# Designing a minibinder against FlgN

The target is the FlgN protein from Salsuginibacillus.

Target sequence: MAVKALFETLAELTRQHQTLASLAKEKTETIKQNDVEGLRLITKQENEALKTIRRLEGSRLQAVADIIQAEESDLVPAETSISDLKPLLPEAYHEPLERLQVKLGDELRTLQRQNELNQRLIRDSLQFVHMSLDLIQPEPEEVNYSRPDDKTKPDGEGYSMFDSRA

Starting binder sequence: SIRALLHFFRMIYNLLYMIKAVYGPKAAKPSLEDLYDLIQEFIDELEDEDPSDEIDELIEEAKELRKEVKDQI

Every structure and binding effect described here is predicted by computation, not measured.

## 1. L15->I and L65->I

In the binder's first helix, L15 rests against target L108 and Q112, while L65, in the third helix, makes no lasting contact with FlgN. With L15->I and L65->I in place, the target is predicted to be engaged better than by the starting design. Both mutations are kept, and this variant becomes the incumbent.

The binder resettles with I15 against target L111 and Q112, and binder F8, M11 and I19 gain contacts with target N115, L20 and L108, respectively. I65 stays off the interface. Branched isoleucine may fit this partly hydrophobic surface better, but neither mutation can be credited alone.

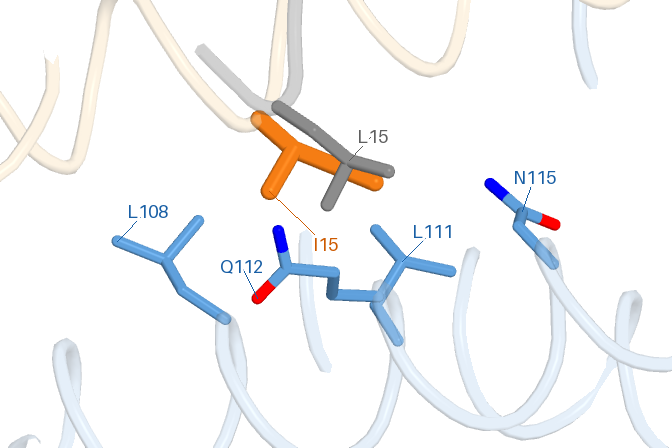
L15->I beside target L108, L111, Q112 and N115, with the old side chain gray, the new one orange and target residues blue. Only one of the repeated predictions is pictured each time, with dashes for its possible hydrogen bonds; the text goes by what most predictions agree on, which may be fewer bonds.

## 2. E45->D

Binder E45, in the second helix, lies against target M131. The modeled complex suggests that E45->D, versus the incumbent, leaves binding essentially unchanged, and it is not adopted. The shorter aspartate loses the contact as the binder shifts, so that contact probably contributes little.

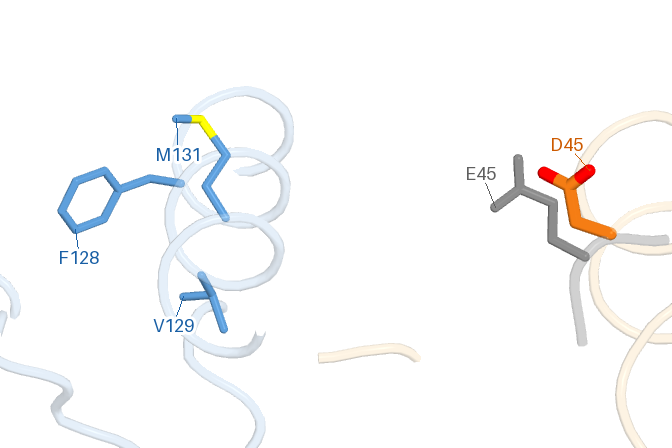
E45->D with target F128, V129 and M131.

## 3. A21->K

Late in the first helix, binder A21 forms a backbone-to-backbone hydrogen bond with target I82. Carrying A21->K, the binder is predicted to be stronger than the incumbent, which it replaces.

In the adjusted pose, K21 keeps that bond, lies along target R60 and adds a hydrogen bond to the backbone of target A78. Lysine's reach to this loop apparently outweighs the cost of bringing two positive charges together.

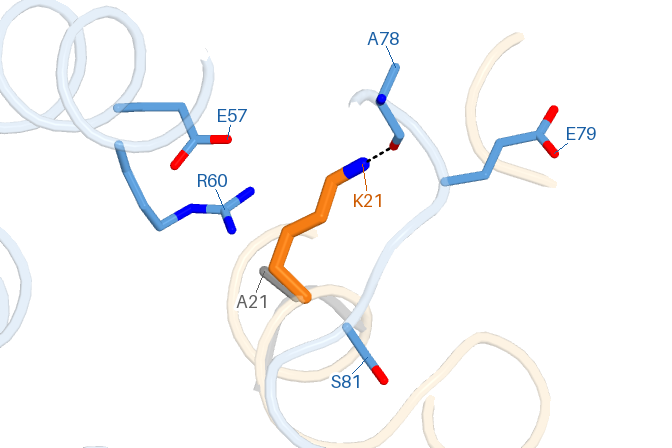
A21->K with target E57, R60, A78, E79 and S81, the old binder laid onto the new pose.

## 4. M18->K

Binder M18, in the first helix, presses against target L108. Applied to the incumbent, M18->K is predicted to disfavor binding severely, and methionine stays. The variant yields no reliable arrangement of the complex, so its contacts cannot be read. A likely cause is that lysine brings a charge to a hydrophobic patch, where it would shed water without compensation.

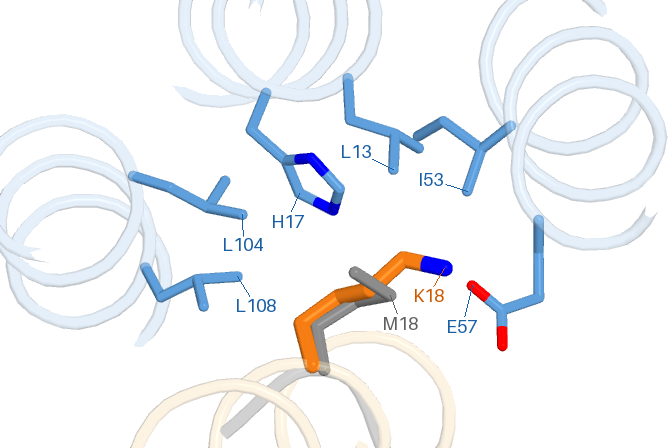
M18->K with target L13, H17, I53, E57, L104 and L108, the variant laid onto the earlier design's pose.

## 5. V22->I

Binder V22, in the same helix, touches target I82, Q101 and L104, with a backbone hydrogen bond to Q101. In the V22->I variant, predicted recognition of the target is about the same, and valine is retained.

I22 keeps Q101 and L104 but exchanges the I82 contact for backbone hydrogen bonding with target S83. As the binder moves, its M11 trades target E46 for L111, and its Y23 leaves target G105. Gains and losses seem to cancel.

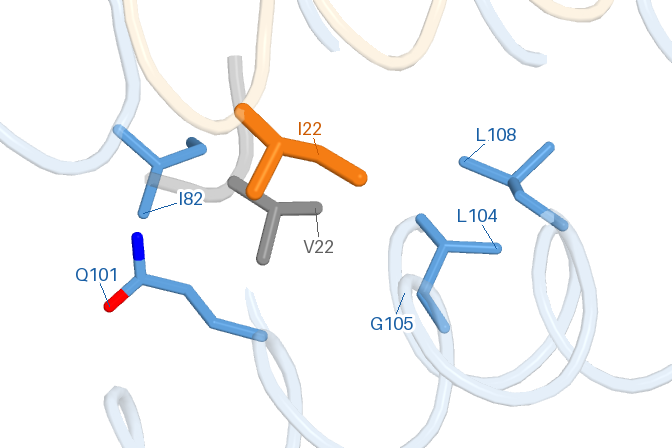
V22->I with target I82, Q101, L104, G105 and L108.

## 6. F8->N

The ring of binder F8, in the first helix, lies against target N115, N118, Q119 and I122. With F8->N in place, the target is engaged better than by the incumbent in the prediction, and the mutation is carried forward.

N8 hydrogen-bonds to target K27 and Q119. The binder also repositions, bringing its L5, F9 and I15 against target R123, Q119 and L108, respectively. The old ring's neighbors were mostly amides, so a smaller side chain that donates and accepts hydrogen bonds plausibly suits them better.

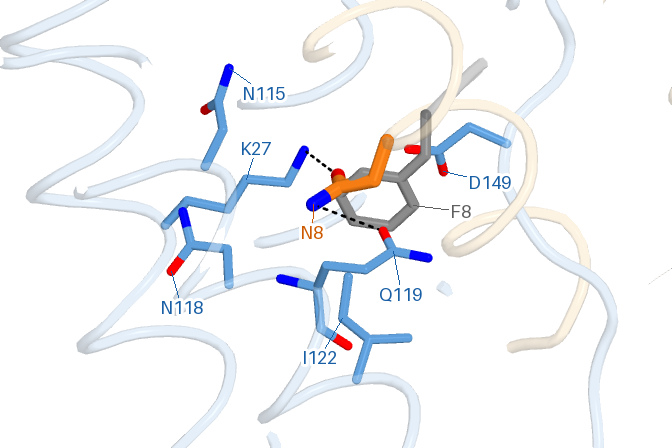
F8->N with target K27, N115, N118, Q119, I122 and D149.

## 7. R3->M and L46->W

Neither binder R3, in the first helix, nor L46, in the second, touches the target consistently. The modeled complex suggests that R3->M with L46->W greatly loosens binding relative to the incumbent, and both are discarded. The binder sits differently, yet neither new residue finds a stable partner. The contacts do not explain the loss, and this variant cannot apportion it.

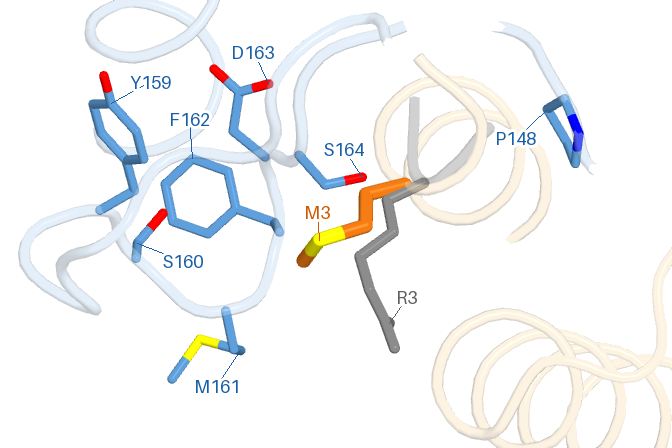
R3->M with target P148 and Y159 through S164.

## 8. E49->Y

Binder E49 lies in a loop, without a persistent target contact. Carrying E49->Y, the binder is predicted to be little different from the incumbent, which stands. In a shifted pose, Y49 leans on target H130 and hydrogen-bonds to it. This pairing may be too exposed to water to add much.

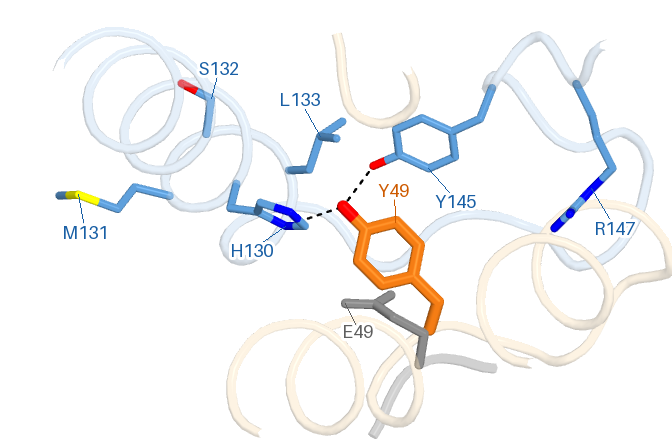
E49->Y with target H130, M131, S132, L133, Y145 and R147.

## 9. R3->A

The mutation R3->A trims the binder arginine near the start of the first helix, which has no regular target partner. Applied to the incumbent, it is roughly binding-neutral by computation and is not kept. The binder moves, but A3 also stays clear of FlgN. The arginine appears dispensable, which points suspicion for variant 7 toward the tryptophan.

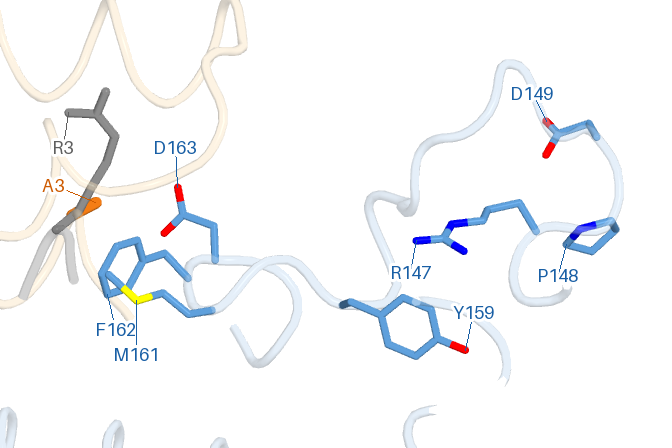
R3->A with target R147, P148, D149, Y159, M161, F162 and D163.

## 10. S1->E and R10->Q

Binder S1, at the chain's tip, only grazes target I122, L126 and A166, and R10, in the first helix, holds no contact. In the variant with S1->E and R10->Q, modeled recognition of the target is intact but no better, so neither is retained.

E1 still brushes I122 and L126, Q10 remains free, and a change of pose brings binder I15 to target N115. Both positions seem too peripheral for the added negative character to matter.

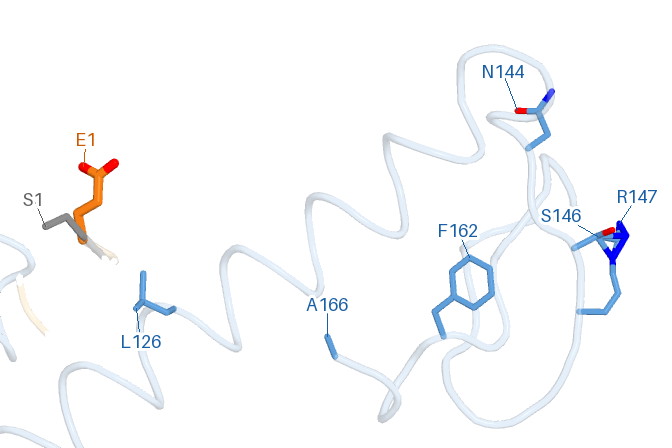
S1->E with target L126, N144, S146, R147, F162 and A166.

## 11. L46->W

Here L46->W comes alone, replacing the second-helix binder leucine that has no sustained contact with FlgN. With it in place, the target is predicted to be engaged far worse than by the incumbent, and leucine stays.

W46 gains no partner, although binder I15 reaches target N115 in the altered pose. This mutation is enough to account for the loss in variant 7. The contacts offer no explanation, but the bulky indole may disturb how the binder's own helices fit together.

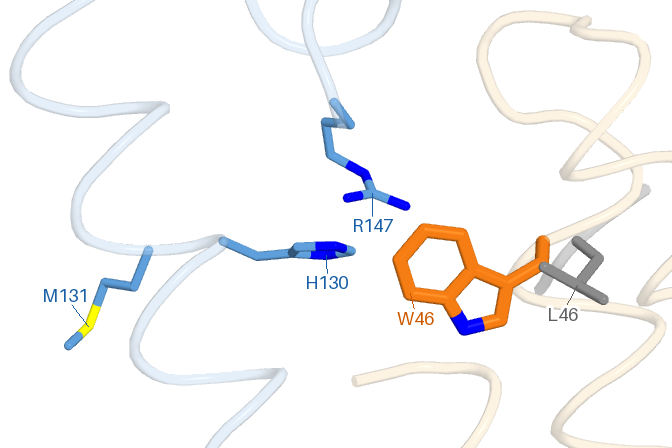
L46->W with target H130, M131 and R147.

## 12. I12->G

Binder I12, midway along the first helix, rests on target Q119. The modeled complex suggests that I12->G tightens binding, and the variant becomes the incumbent.

G12 merely skims target N115, but the binder reseats. Its N8 now hydrogen-bonds with N115, through backbone as well as side chain, and its M11 also meets N115. Binder N8, I15 and V22 give up contacts with target K27, L108 and Q101, respectively. Glycine usually destabilizes a helix, yet removing the side chain here probably lets the helix approach N115 more closely.

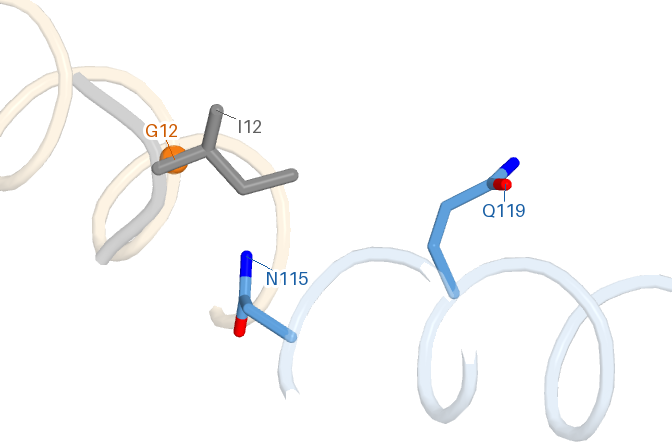
I12->G with target N115 and Q119.

## 13. L5->M

Early in the first helix, binder L5 contacts target I122 and L126. Carrying L5->M, the binder is expected to bind about as strongly as the incumbent, and leucine remains. M5 keeps I122 and swaps L126 for target Q119 and R123, while binder N8 regains target K27 and loses its packing against Q119. Either hydrophobic side chain seems adequate.

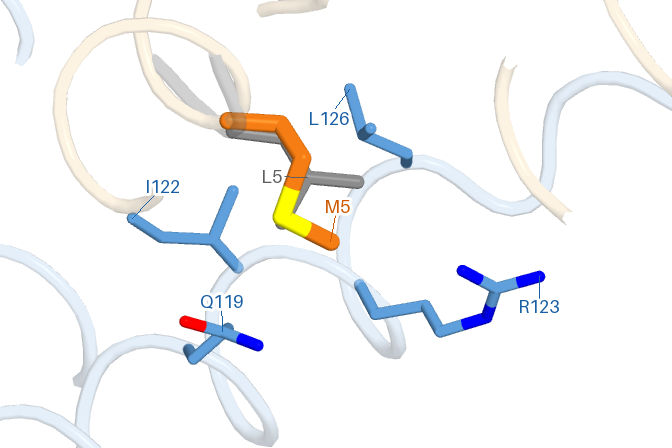
L5->M with target Q119, I122, R123 and L126.

## 14. K67->I

Binder K67, in the third helix, has no enduring contact with the target. Applied to the incumbent, K67->I is predicted to be about neutral for binding and is left behind. Despite some movement of the binder, I67 also finds no partner, so its hydrophobic surface presumably goes unused.

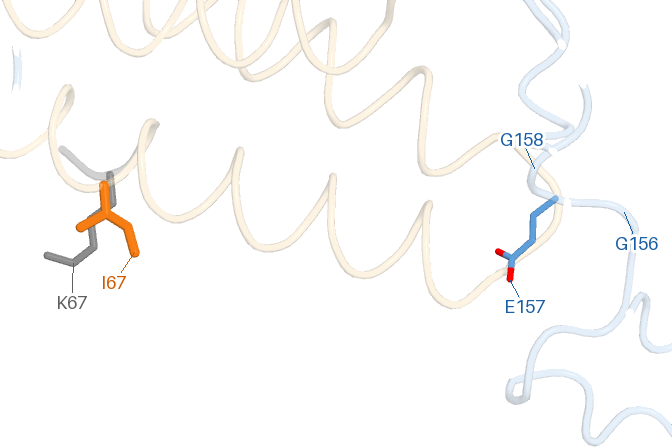
K67->I with target G156, E157 and G158.

## 15. A27->E

Binder A27, in the second helix, lightly brushes target R109. In the A27->E variant, computed recognition of the target is essentially unchanged, and alanine is kept. E27 does form a salt bridge with R109. At an interface's edge, such a pair may only repay the hydration and freedom that both side chains surrender.

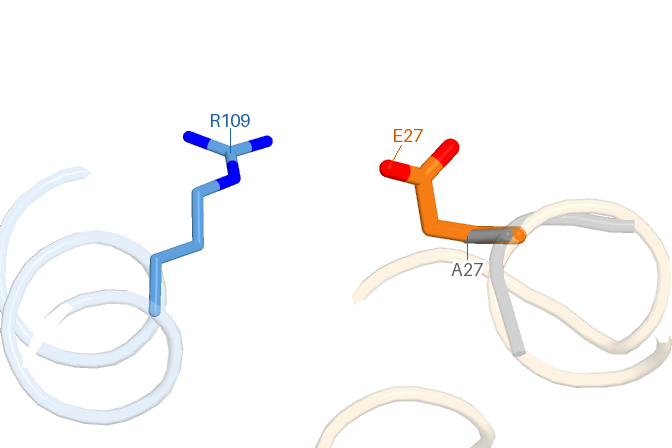
A27->E with target R109.

## 16. E54->V

In the third helix, binder E54 lies against target L135. With E54->V in place, the target is predicted to be engaged about as well as by the incumbent, which is unchanged. V54 loses the contact, while binder E45 picks up target F128. Valine is more hydrophobic than glutamate but perhaps too short to reach the leucine.

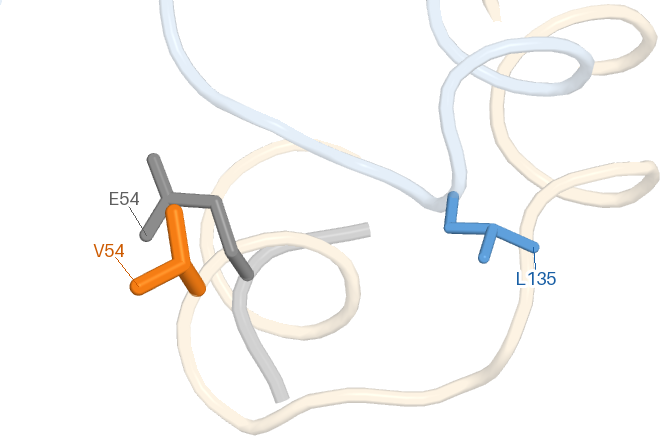
E54->V with target L135.

## 17. I15->S

Binder I15, in the first helix, now lies across target L111, Q112 and N115. The modeled complex suggests that I15->S loosens binding versus the incumbent, so isoleucine stays.

S15 retains only L111. As the binder slips, its N8 loses the hydrogen bonds with N115 and its A4 leaves target I122. New links from binder N8, M11 and L16 to target K27, N115 and Q112, respectively, do not compensate. Isoleucine's nonpolar bulk probably both fills this site and positions the helix.

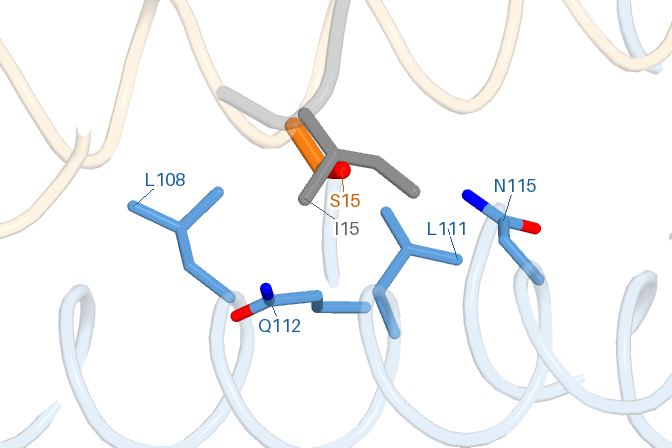
I15->S with target L108, L111, Q112 and N115.

## 18. E41->T

Binder E41, in the second helix, forms a salt bridge with target R123. Carrying E41->T, the binder is predicted to be much the same in strength as the incumbent, and the mutation is not taken up. The binder moves and T41 makes no lasting contact, so this bridge seems to be worth little.

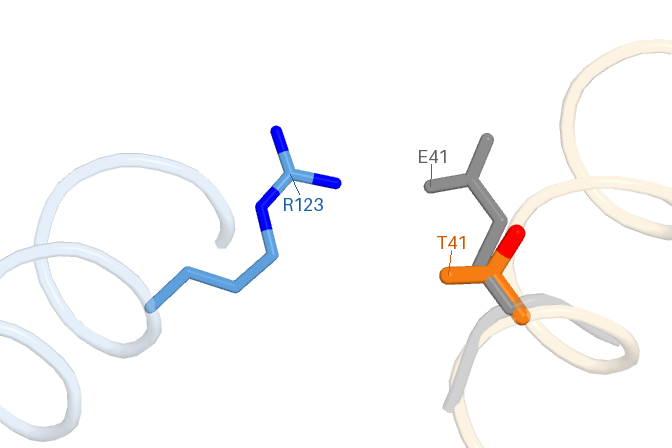
E41->T with target R123.

## 19. N14->V

Binder N14, in the first helix, hydrogen-bonds to target H17 and touches target L50 and F162. Applied to the incumbent, N14->V is close to binding-neutral in the prediction, and asparagine remains. V14 keeps only L50, where a nonpolar contact may offset the lost hydrogen bond.

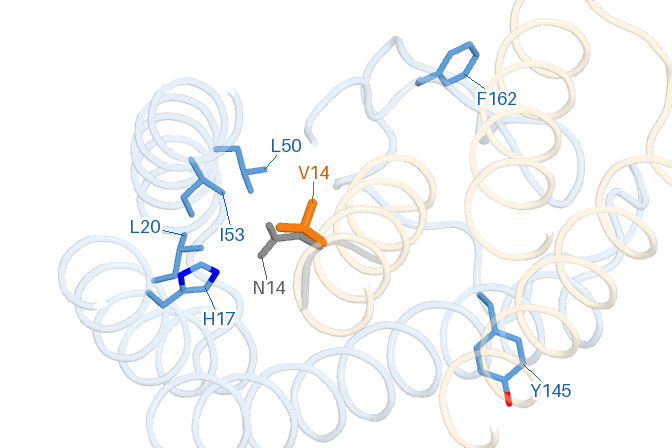
N14->V with target H17, L20, L50, I53, Y145 and F162.

## The resulting design

The best design overall is variant 12, which carries F8->N, I12->G, L15->I, A21->K and L65->I. It is predicted to bind far better than the starting design, with a confidently modeled interface.

Final binder sequence: SIRALLHNFRMGYNILYMIKKVYGPKAAKPSLEDLYDLIQEFIDELEDEDPSDEIDELIEEAKEIRKEVKDQI

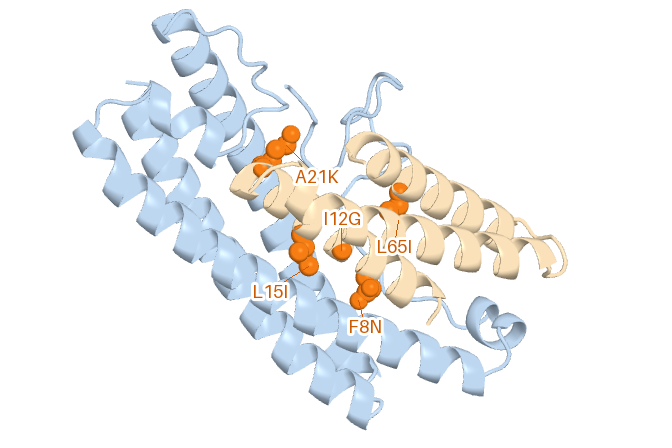
The final complex, with the target pale blue, the binder pale orange and side chains that differ from the start as orange spheres.

## What FlgN asks of a binder

The predictions favor an interface carried by the binder's first helix. It needs hydrophobic side chains at position 15, against target L111 and Q112, and at position 18, against target L108. Leucine or methionine serves at binder position 5, near target I122, and valine or isoleucine at 22, near target L104. Binder H7, M11 and Y17 also contact target E46, L50 and E57, respectively, although no variant tests them.

Around target N115 and Q119, the models prefer less bulk, with a hydrogen-bonding asparagine at binder position 8 and glycine at 12. At position 21 they prefer lysine, which reaches the backbone of target A78, to alanine.

The changes to avoid are a lysine at binder position 18, a small polar residue at 15 and tryptophan at 46, where leucine touches target M131 in the final model. Adding or removing peripheral contacts, including salt bridges to target R109 and R123, makes little predicted difference.